# Mutations in an antibody Fv directed at phosphoribosyl-AMP cyclohydrolase

The starting design was an antibody Fv that had no reliably modelled position on its target, bacterial phosphoribosyl-AMP cyclohydrolase. All structures and binding effects described here were computed, and none was measured.

Target sequence: MENIKINNLKYDSNGLIPTVVQERETKEILMVAYSNKESLEMTIKNKFGYFWSRSKNKLWKKGETSGNLLKLFNIYTDCDNDTLIFEVELQGSAACHTGSRSCFFKKIEE

Starting Fv: VH: QVQLQESGAELVRPGASVKLSCKASGYTVTDYFMNWVKQRPGQGLEWIGNIVPAPGIINYNQKFKDKATLTVDKSSNTAYIQLSSPTSEDSAVYYCTRKSSIGHYWGQGTTLTVSA VL: DIQLTQSPALMSASPGEKVTMTCSASSSIYDVYWYQQKPRSSPKPWIYLTSRLASGVPARFSGSGSGTSYSLTISSMEAEDAATYYCQQEKGAKLTFGGGTKLELK

Modelled complex:
Amino acid sequence: MENIKINNLKYDSNGLIPTVVQERETKEILMVAYSNKESLEMTIKNKFGYFWSRSKNKLWKKGETSGNLLKLFNIYTDCDNDTLIFEVELQGSAACHTGSRSCFFKKIEE
Amino acid sequence: QVQLQESGAELVRPGASVKLSCKASGYTVTDYFMNWVKQRPGQGLEWIGNIVPAPGIINYNQKFKDKATLTVDKSSNTAYIQLSSPTSEDSAVYYCTRKSSIGHYWGQGTTLTVSA
Amino acid sequence: DIQLTQSPALMSASPGEKVTMTCSASSSIYDVYWYQQKPRSSPKPWIYLTSRLASGVPARFSGSGSGTSYSLTISSMEAEDAATYYCQQEKGAKLTFGGGTKLELK
Repeated sequence: MENIKINNLKYDSNGLIPTVVQERETKEILMVAYSNKESLEMTIKNKFGYFWSRSKNKLWKKGETSGNLLKLFNIYTDCDNDTLIFEVELQGSAACHTGSRSCFFKKIEE
Repeated sequence: QVQLQESGAELVRPGASVKLSCKASGYTVTDYFMNWVKQRPGQGLEWIGNIVPAPGIINYNQKFKDKATLTVDKSSNTAYIQLSSPTSEDSAVYYCTRKSSIGHYWGQGTTLTVSA
Repeated sequence: DIQLTQSPALMSASPGEKVTMTCSASSSIYDVYWYQQKPRSSPKPWIYLTSRLASGVPARFSGSGSGTSYSLTISSMEAEDAATYYCQQEKGAKLTFGGGTKLELK
């Protein structure tokens, strides 16, 4: 496993990097959000998922009010250093604001 | 390796407040919801409430909101439930459980008997 | 608030019989969890995420369902399967348990 420092990540023109959240026990893909350098540093420091809200233009801690926290275990990046995976344990029952366990519950019809 | 060790059986008089404990090992108690569940003799499981370590959210079943107080002591890695003004209806086995995506880890249960 | 209703409350089965018990939700939910409990023991995780068997659960057990209707099935009853089974759901970190189905060996 190759180790990469956060300063070597490739952020987009808005300083953002897409971040996939995967449940470590079940391997489910729970949600996708965006990180910037600040939210990533908060995630590493506190061991819980923090993200950057594009719509509200601010840092947010996932589950801060609902208790659906994302306890961090590991962070991975891809071959181009432009996407993150947060490997987490979901502390509550729902990663999605709709109450669903995963945000990926709608199937596209072929 | 996750284990939940509950306190021993309790016999209390009506009205005498009681505090039951659940010591966690194999993880840090503040990192996960701790749930408390009541089971009266011959009856089913009844959720009392839970406490999440950060930011310290506490959820109660409305039935127990004036009966139970949930706390966590980080230094001893122990969760507590305190029952106020116990009556015979509070005589039950009390379980602590920790959430995981594959189910719950359960303590062995603490029998509380409220005698006349 | 979501209520879980288990049916039947009590049932019997002879060794080798197929057993099916149900868990109905008052409104649509995403998944149920099942627990097995024997006398003087804490509940044991049995089926998680509706259909996945917990570690050590015999392959004769299965779970299914969606929306408001869920079931636990034993393809061929064995004596050790006699127990009380509880369904459970979680919404917003709050838990709801069904009333239980007591399965007895006939």

Binder residues are marked HC (heavy chain) or LC (light chain) and numbered sequentially along each chain. Unmarked residues belong to the target. Each variant was built on, and compared with, the best design up to that point, called the current lead.

## LC Lys91Ser

LC Lys91Ser, in CDR-L3, was predicted to stabilize the complex and became the current lead. The Fv now adopted a defined pose, with the serine just grazing Ser93 in a target loop. So small a contact suggested that the benefit lay in removing the long, charged lysine.

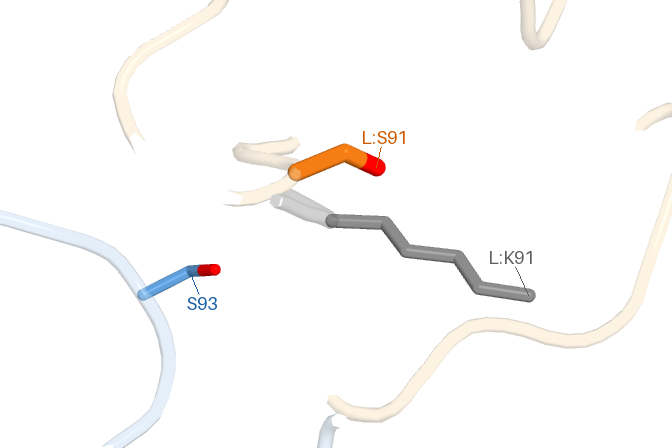
LC Lys91Ser beside Ser93, with the old side chain in gray, the new one in orange and target residues in blue. In every panel, a dashed line is a polar contact in that particular model; only those that persist from model to model count as bonds in the text.

## HC Ala54His

Predicted binding was essentially unchanged by HC Ala54His, and the mutation was set aside. The CDR-H2 alanine had hardly reached Phe48, whereas histidine packed against it, but this extra contact alone brought no evident benefit.

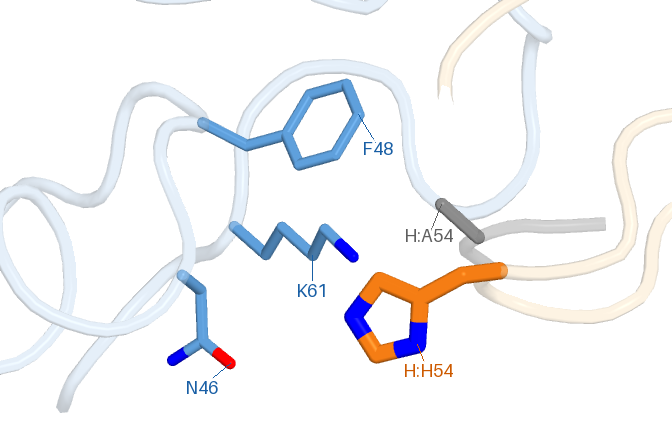
HC Ala54His with Asn46, Phe48 and Lys61.

## LC Glu90Arg

LC Glu90Arg was predicted to destabilize the complex severely and was discarded. The CDR-L3 glutamate had rested against Ser93 and hydrogen bonded to it through its own backbone. With arginine, no dependable pose remained. As at neighbouring LC position 91, a long cationic side chain appeared unsuitable.

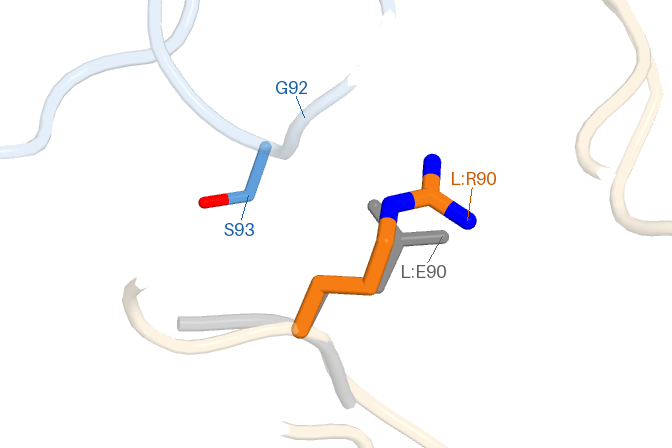
LC Glu90Arg, superposed on the earlier pose, with Gly92 and Ser93.

## HC Val52Met

The HC Val52Met variant was expected to be a stronger binder and became the current lead. In CDR-H2, valine had only brushed Leu69, while methionine lay against Phe48, Leu69 and Gln91. Its longer, flexible side chain probably covered a largely hydrophobic patch that valine was too short to fill.

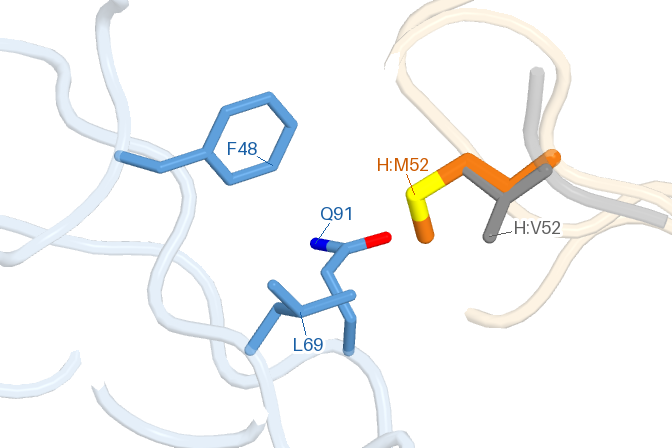
HC Val52Met with Phe48, Leu69 and Gln91.

## HC Phe33Tyr

HC Phe33Tyr, in CDR-H1, was predicted to strengthen binding and was carried forward. Phenylalanine had packed against Gly67 and Gln91. Tyrosine kept the Gln91 contact and hydrogen bonded to the Gly67 backbone, suggesting that the added hydroxyl anchored the ring to this loop.

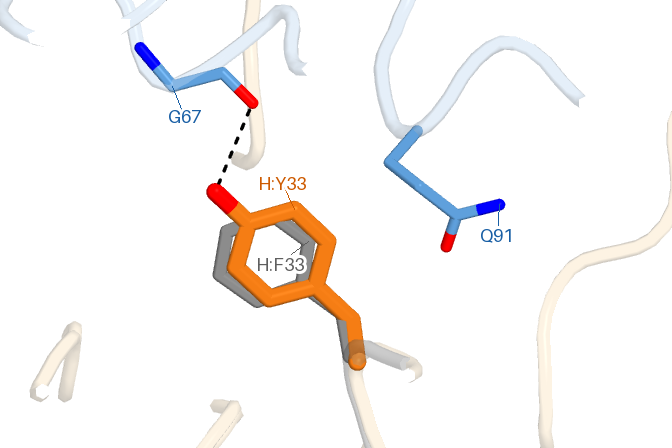
HC Phe33Tyr with Gly67 and Gln91.

## HC Ala54His/Pro55Phe

Together, HC Ala54His/Pro55Phe were predicted to stabilize the complex, and both entered the current lead. Proline had contacted only Leu69, whereas phenylalanine spanned Phe48, Lys61 and Leu69. The histidine again met Phe48 and now also hydrogen bonded to the backbone of helical Asn46. HC Tyr33 gained contact with Leu69, and HC Met52 lost Gln91. Because histidine alone had been neutral, the gain probably required phenylalanine, either by itself or in partnership.

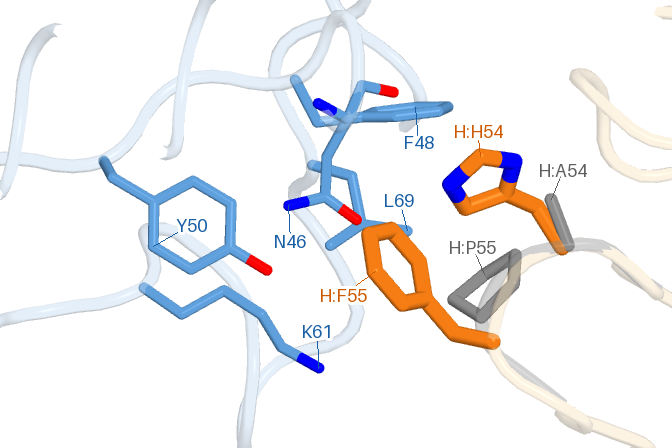
HC Ala54His/Pro55Phe with Asn46, Phe48, Tyr50, Lys61 and Leu69.

## HC Asp31Ser/Phe55Val/Ser101Ala

HC Asp31Ser/Phe55Val/Ser101Ala left predicted binding about the same and was not retained. Serine in CDR-H1 still touched Lys71 but lacked the aspartate's salt bridge. Valine kept only Leu69 of the phenylalanine's three partners. Alanine in CDR-H3 replaced a hydrogen bond to Glu23 with packing and preserved the Glu25 contacts. HC Tyr33 also lost Leu69. A new hydrogen bond from HC His54 to Lys61 may have compensated, but the contacts did not fully explain this tolerance.

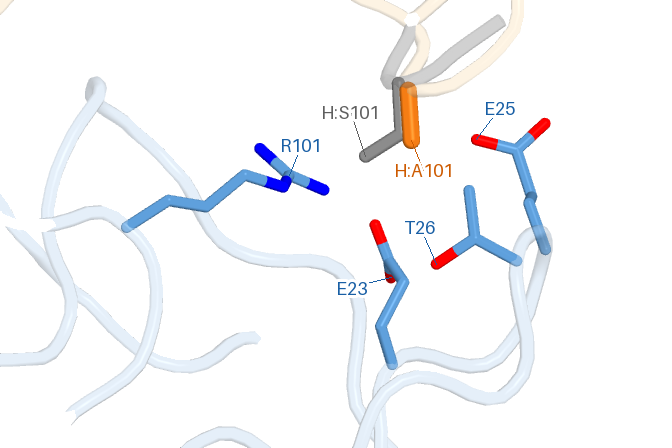
HC Ser101Ala with Glu23, Glu25, Thr26 and Arg101.

## LC Tyr30Asn

No appreciable change in binding was predicted for LC Tyr30Asn, so the current lead stood. The CDR-L1 tyrosine had hydrogen bonded to the Thr98 backbone and packed against Gly99 and Ser100. Asparagine bonded instead to the backbones of Ser93 and Gly99 while still touching Ser100, and LC Glu90 formed a backbone hydrogen bond to Ser93. The exchange appeared to be an even one.

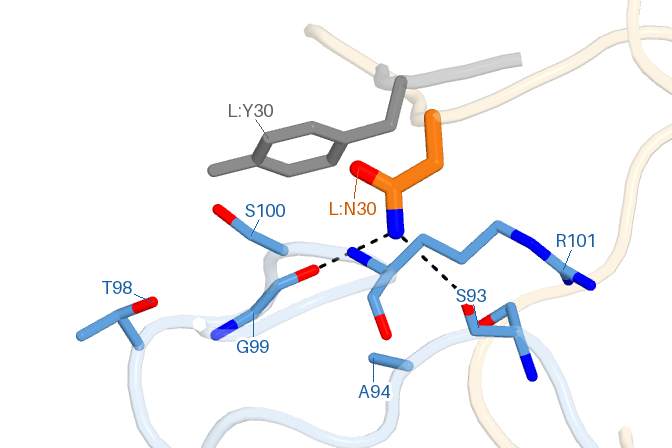
LC Tyr30Asn with Ser93, Ala94, Thr98, Gly99, Ser100 and Arg101.

## HC Tyr32Glu and LC Tyr33Glu

Combining HC Tyr32Glu with LC Tyr33Glu was predicted to weaken binding greatly, and the variant was rejected. HC Tyr32 had hydrogen bonded to Glu89, on a target strand, and packed against Gln91, while LC Tyr33 had merely skimmed Arg101. The variant had no reliable pose. Repulsion from Glu89 was a plausible cause, although the two mutations were not separated.

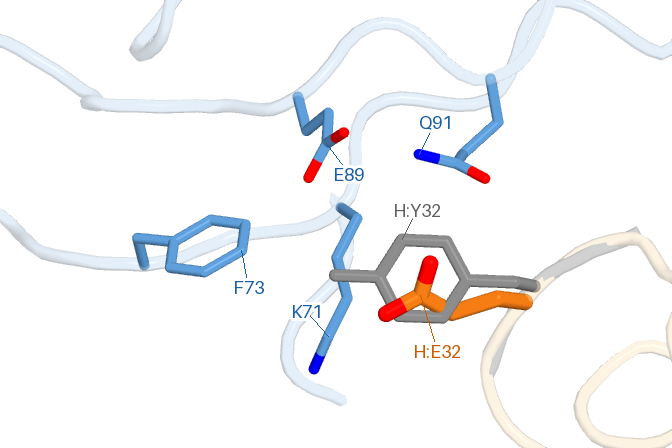
HC Tyr32Glu, superposed on the earlier pose, with Lys71, Phe73, Glu89 and Gln91.

## LC Tyr30Phe

The LC Tyr30Phe variant was expected to bind about as well as the current lead and was not adopted. The ring stayed against Gly99 and Ser100 but lost the hydrogen bond to Thr98, implying that this hydroxyl contributed little.

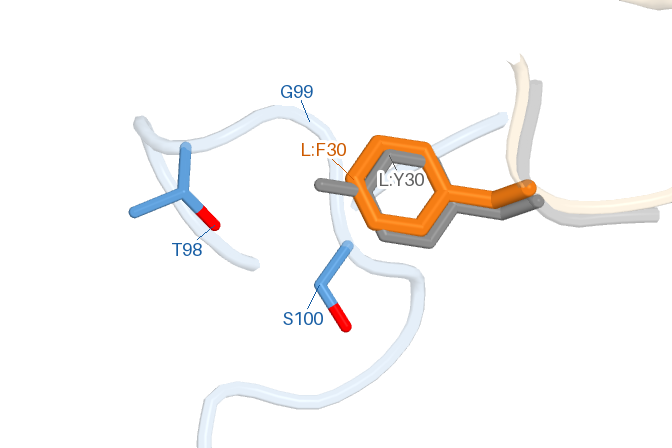
LC Tyr30Phe with Thr98, Gly99 and Ser100.

## HC Tyr33Glu

HC Tyr33Glu was expected to give a far weaker binder and was dropped. Tyrosine had bonded to the Gly67 backbone and packed against Leu69 and Gln91, whereas glutamate left the Fv without a settled position. Since phenylalanine had also supported a pose, losing the ring and placing a charge beside Leu69 were the likely problems.

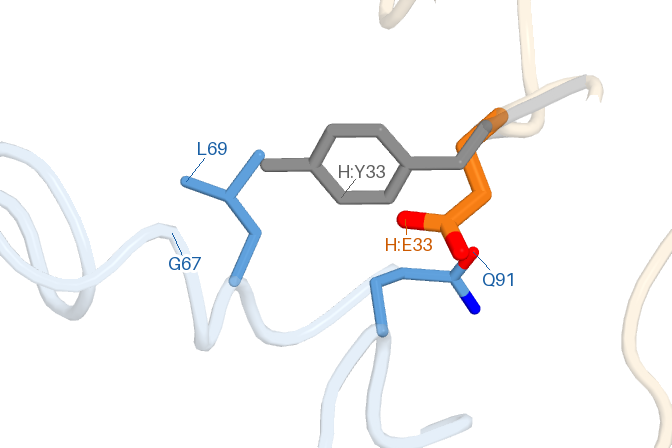
HC Tyr33Glu, superposed on the earlier pose, with Gly67, Leu69 and Gln91.

## HC Ser100Gly/Ile102Arg and LC Tyr30Asn

HC Ser100Gly/Ile102Arg with LC Tyr30Asn was predicted to strengthen binding, and all three mutations joined the current lead. In CDR-H3, serine had grazed Glu25 and Glu89, and glycine made no persistent contact. Isoleucine had only skirted Glu25 and Thr26, whereas arginine formed a salt bridge with Glu25 and hydrogen bonded to its backbone. The asparagine again bonded to the Ser93 and Gly99 backbones, and LC Arg52 gained a salt bridge with Glu28. Better charge pairing with this acidic loop may have helped, but neither HC mutation was tested alone.

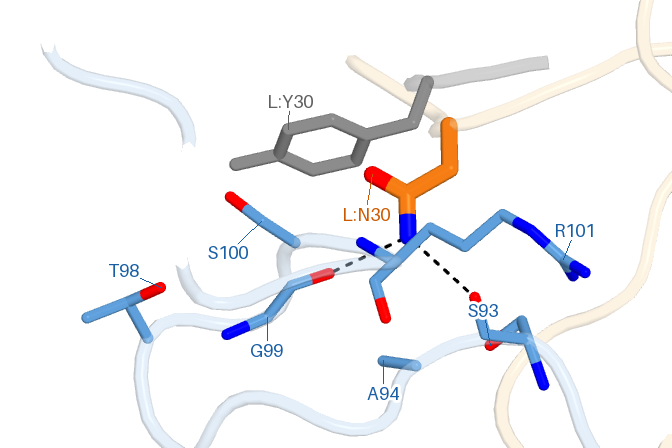
LC Tyr30Asn with the nearby Ser93, Ala94, Thr98, Gly99, Ser100 and Arg101.

## HC Arg102Lys

HC Arg102Lys was predicted neither to strengthen nor to weaken binding noticeably, and arginine was kept. Lysine packed against Glu25 without the salt bridge or the hydrogen bond. Those specific bonds therefore seemed dispensable, although a nearby positive charge may still have mattered.

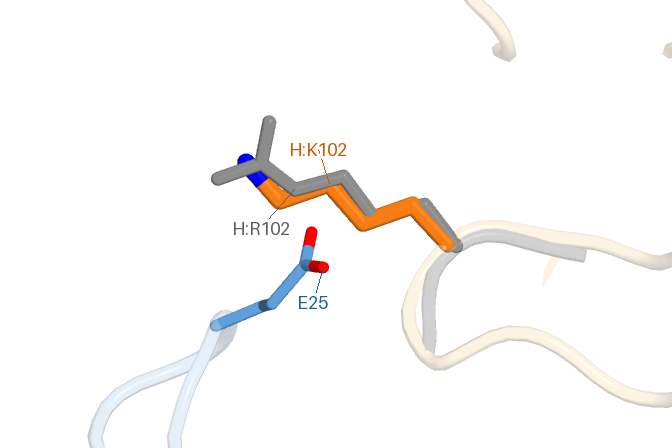
HC Arg102Lys with Glu25.

## LC Asn30Gln

Predicted stability was much the same with LC Asn30Gln, which was not carried forward. The longer amide retained contact with Ser100 but lost the bonds to Ser93 and Gly99, while HC Tyr33 gained packing against Gly67. This again suggested that LC position 30 depended on no particular hydrogen bond.

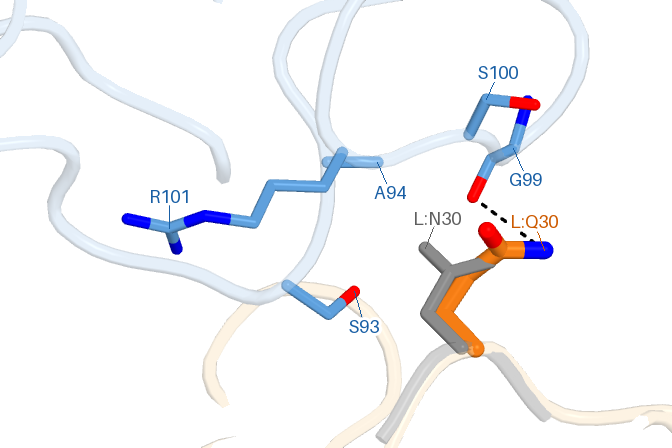
LC Asn30Gln with Ser93, Ala94, Gly99, Ser100 and Arg101.

## HC Tyr32Asp and LC Asn30Asp/Gly92Leu

HC Tyr32Asp with LC Asn30Asp/Gly92Leu was predicted to destabilize the complex markedly and was discarded. No credible pose remained to support the former contacts of HC Tyr32 with Glu89 and Gln91, of LC Asn30 with Ser93, Gly99 and Ser100, or of the LC Gly92 backbone with Ser93. Aspartate might have repelled Glu89, and leucine might have crowded the close approach to Ser93, but no single cause could be assigned.

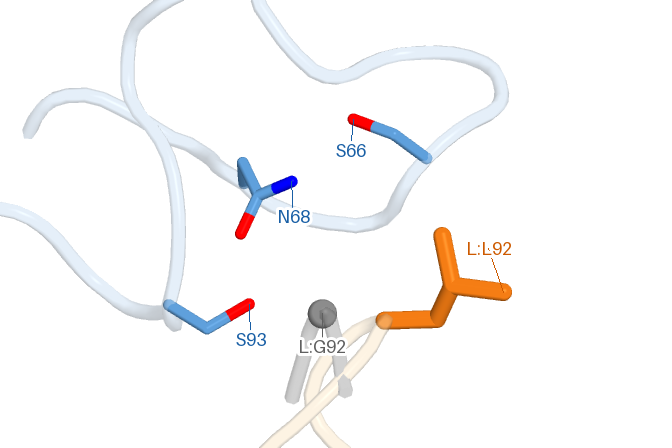
LC Gly92Leu, superposed on the earlier pose, with Ser66, Asn68 and Ser93.

## The resulting design

The best design carried HC Phe33Tyr/Val52Met/Ala54His/Pro55Phe/Ser100Gly/Ile102Arg and LC Tyr30Asn/Lys91Ser. It had a confidently modelled interface and was expected to be a far stronger binder than the starting Fv.

Final Fv: VH: QVQLQESGAELVRPGASVKLSCKASGYTVTDYYMNWVKQRPGQGLEWIGNIMPHFGIINYNQKFKDKATLTVDKSSNTAYIQLSSPTSEDSAVYYCTRKGSRGHYWGQGTTLTVSA VL: DIQLTQSPALMSASPGEKVTMTCSASSSINDVYWYQQKPRSSPKPWIYLTSRLASGVPARFSGSGSGTSYSLTISSMEAEDAATYYCQQESGAKLTFGGGTKLELK

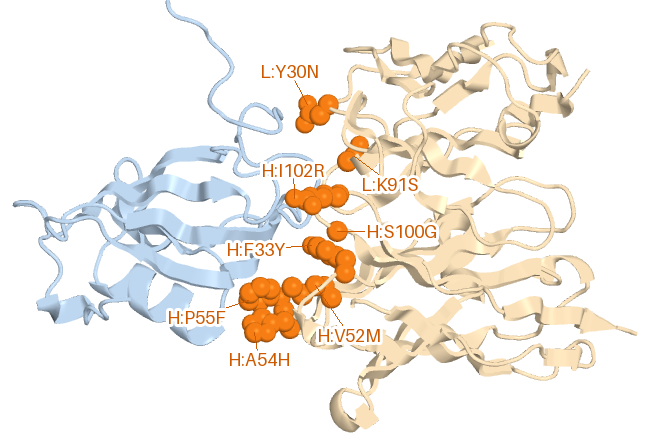
The final complex, with the target in pale blue, the binder in pale orange and side chains that differ from the start as orange spheres.

## What the predictions favor

The predictions favored covering the Phe48/Leu69 patch with methionine at HC 52 and the histidine/phenylalanine pair at HC 54 and 55, although valine at HC 55 was tolerated in one combination. The best-supported anchor was tyrosine at HC 33, which combined ring packing with a hydrogen bond to the Gly67 backbone.

Around this core, the modelled interface paired HC Tyr32 and HC Arg98 with Glu89, HC Arg102 with Glu25, and LC Arg52 with Glu28. Lysine served equally well at HC 102, and LC 30 accepted aromatic or amide side chains. Near Ser93, the predictions favored serine at LC 91 and, less certainly, keeping glycine at LC 92.

The substitutions to avoid were glutamate at HC 33, arginine at LC 90 and lysine at LC 91. Acidic residues at HC 32 were also suspect, though they were tested only alongside other mutations.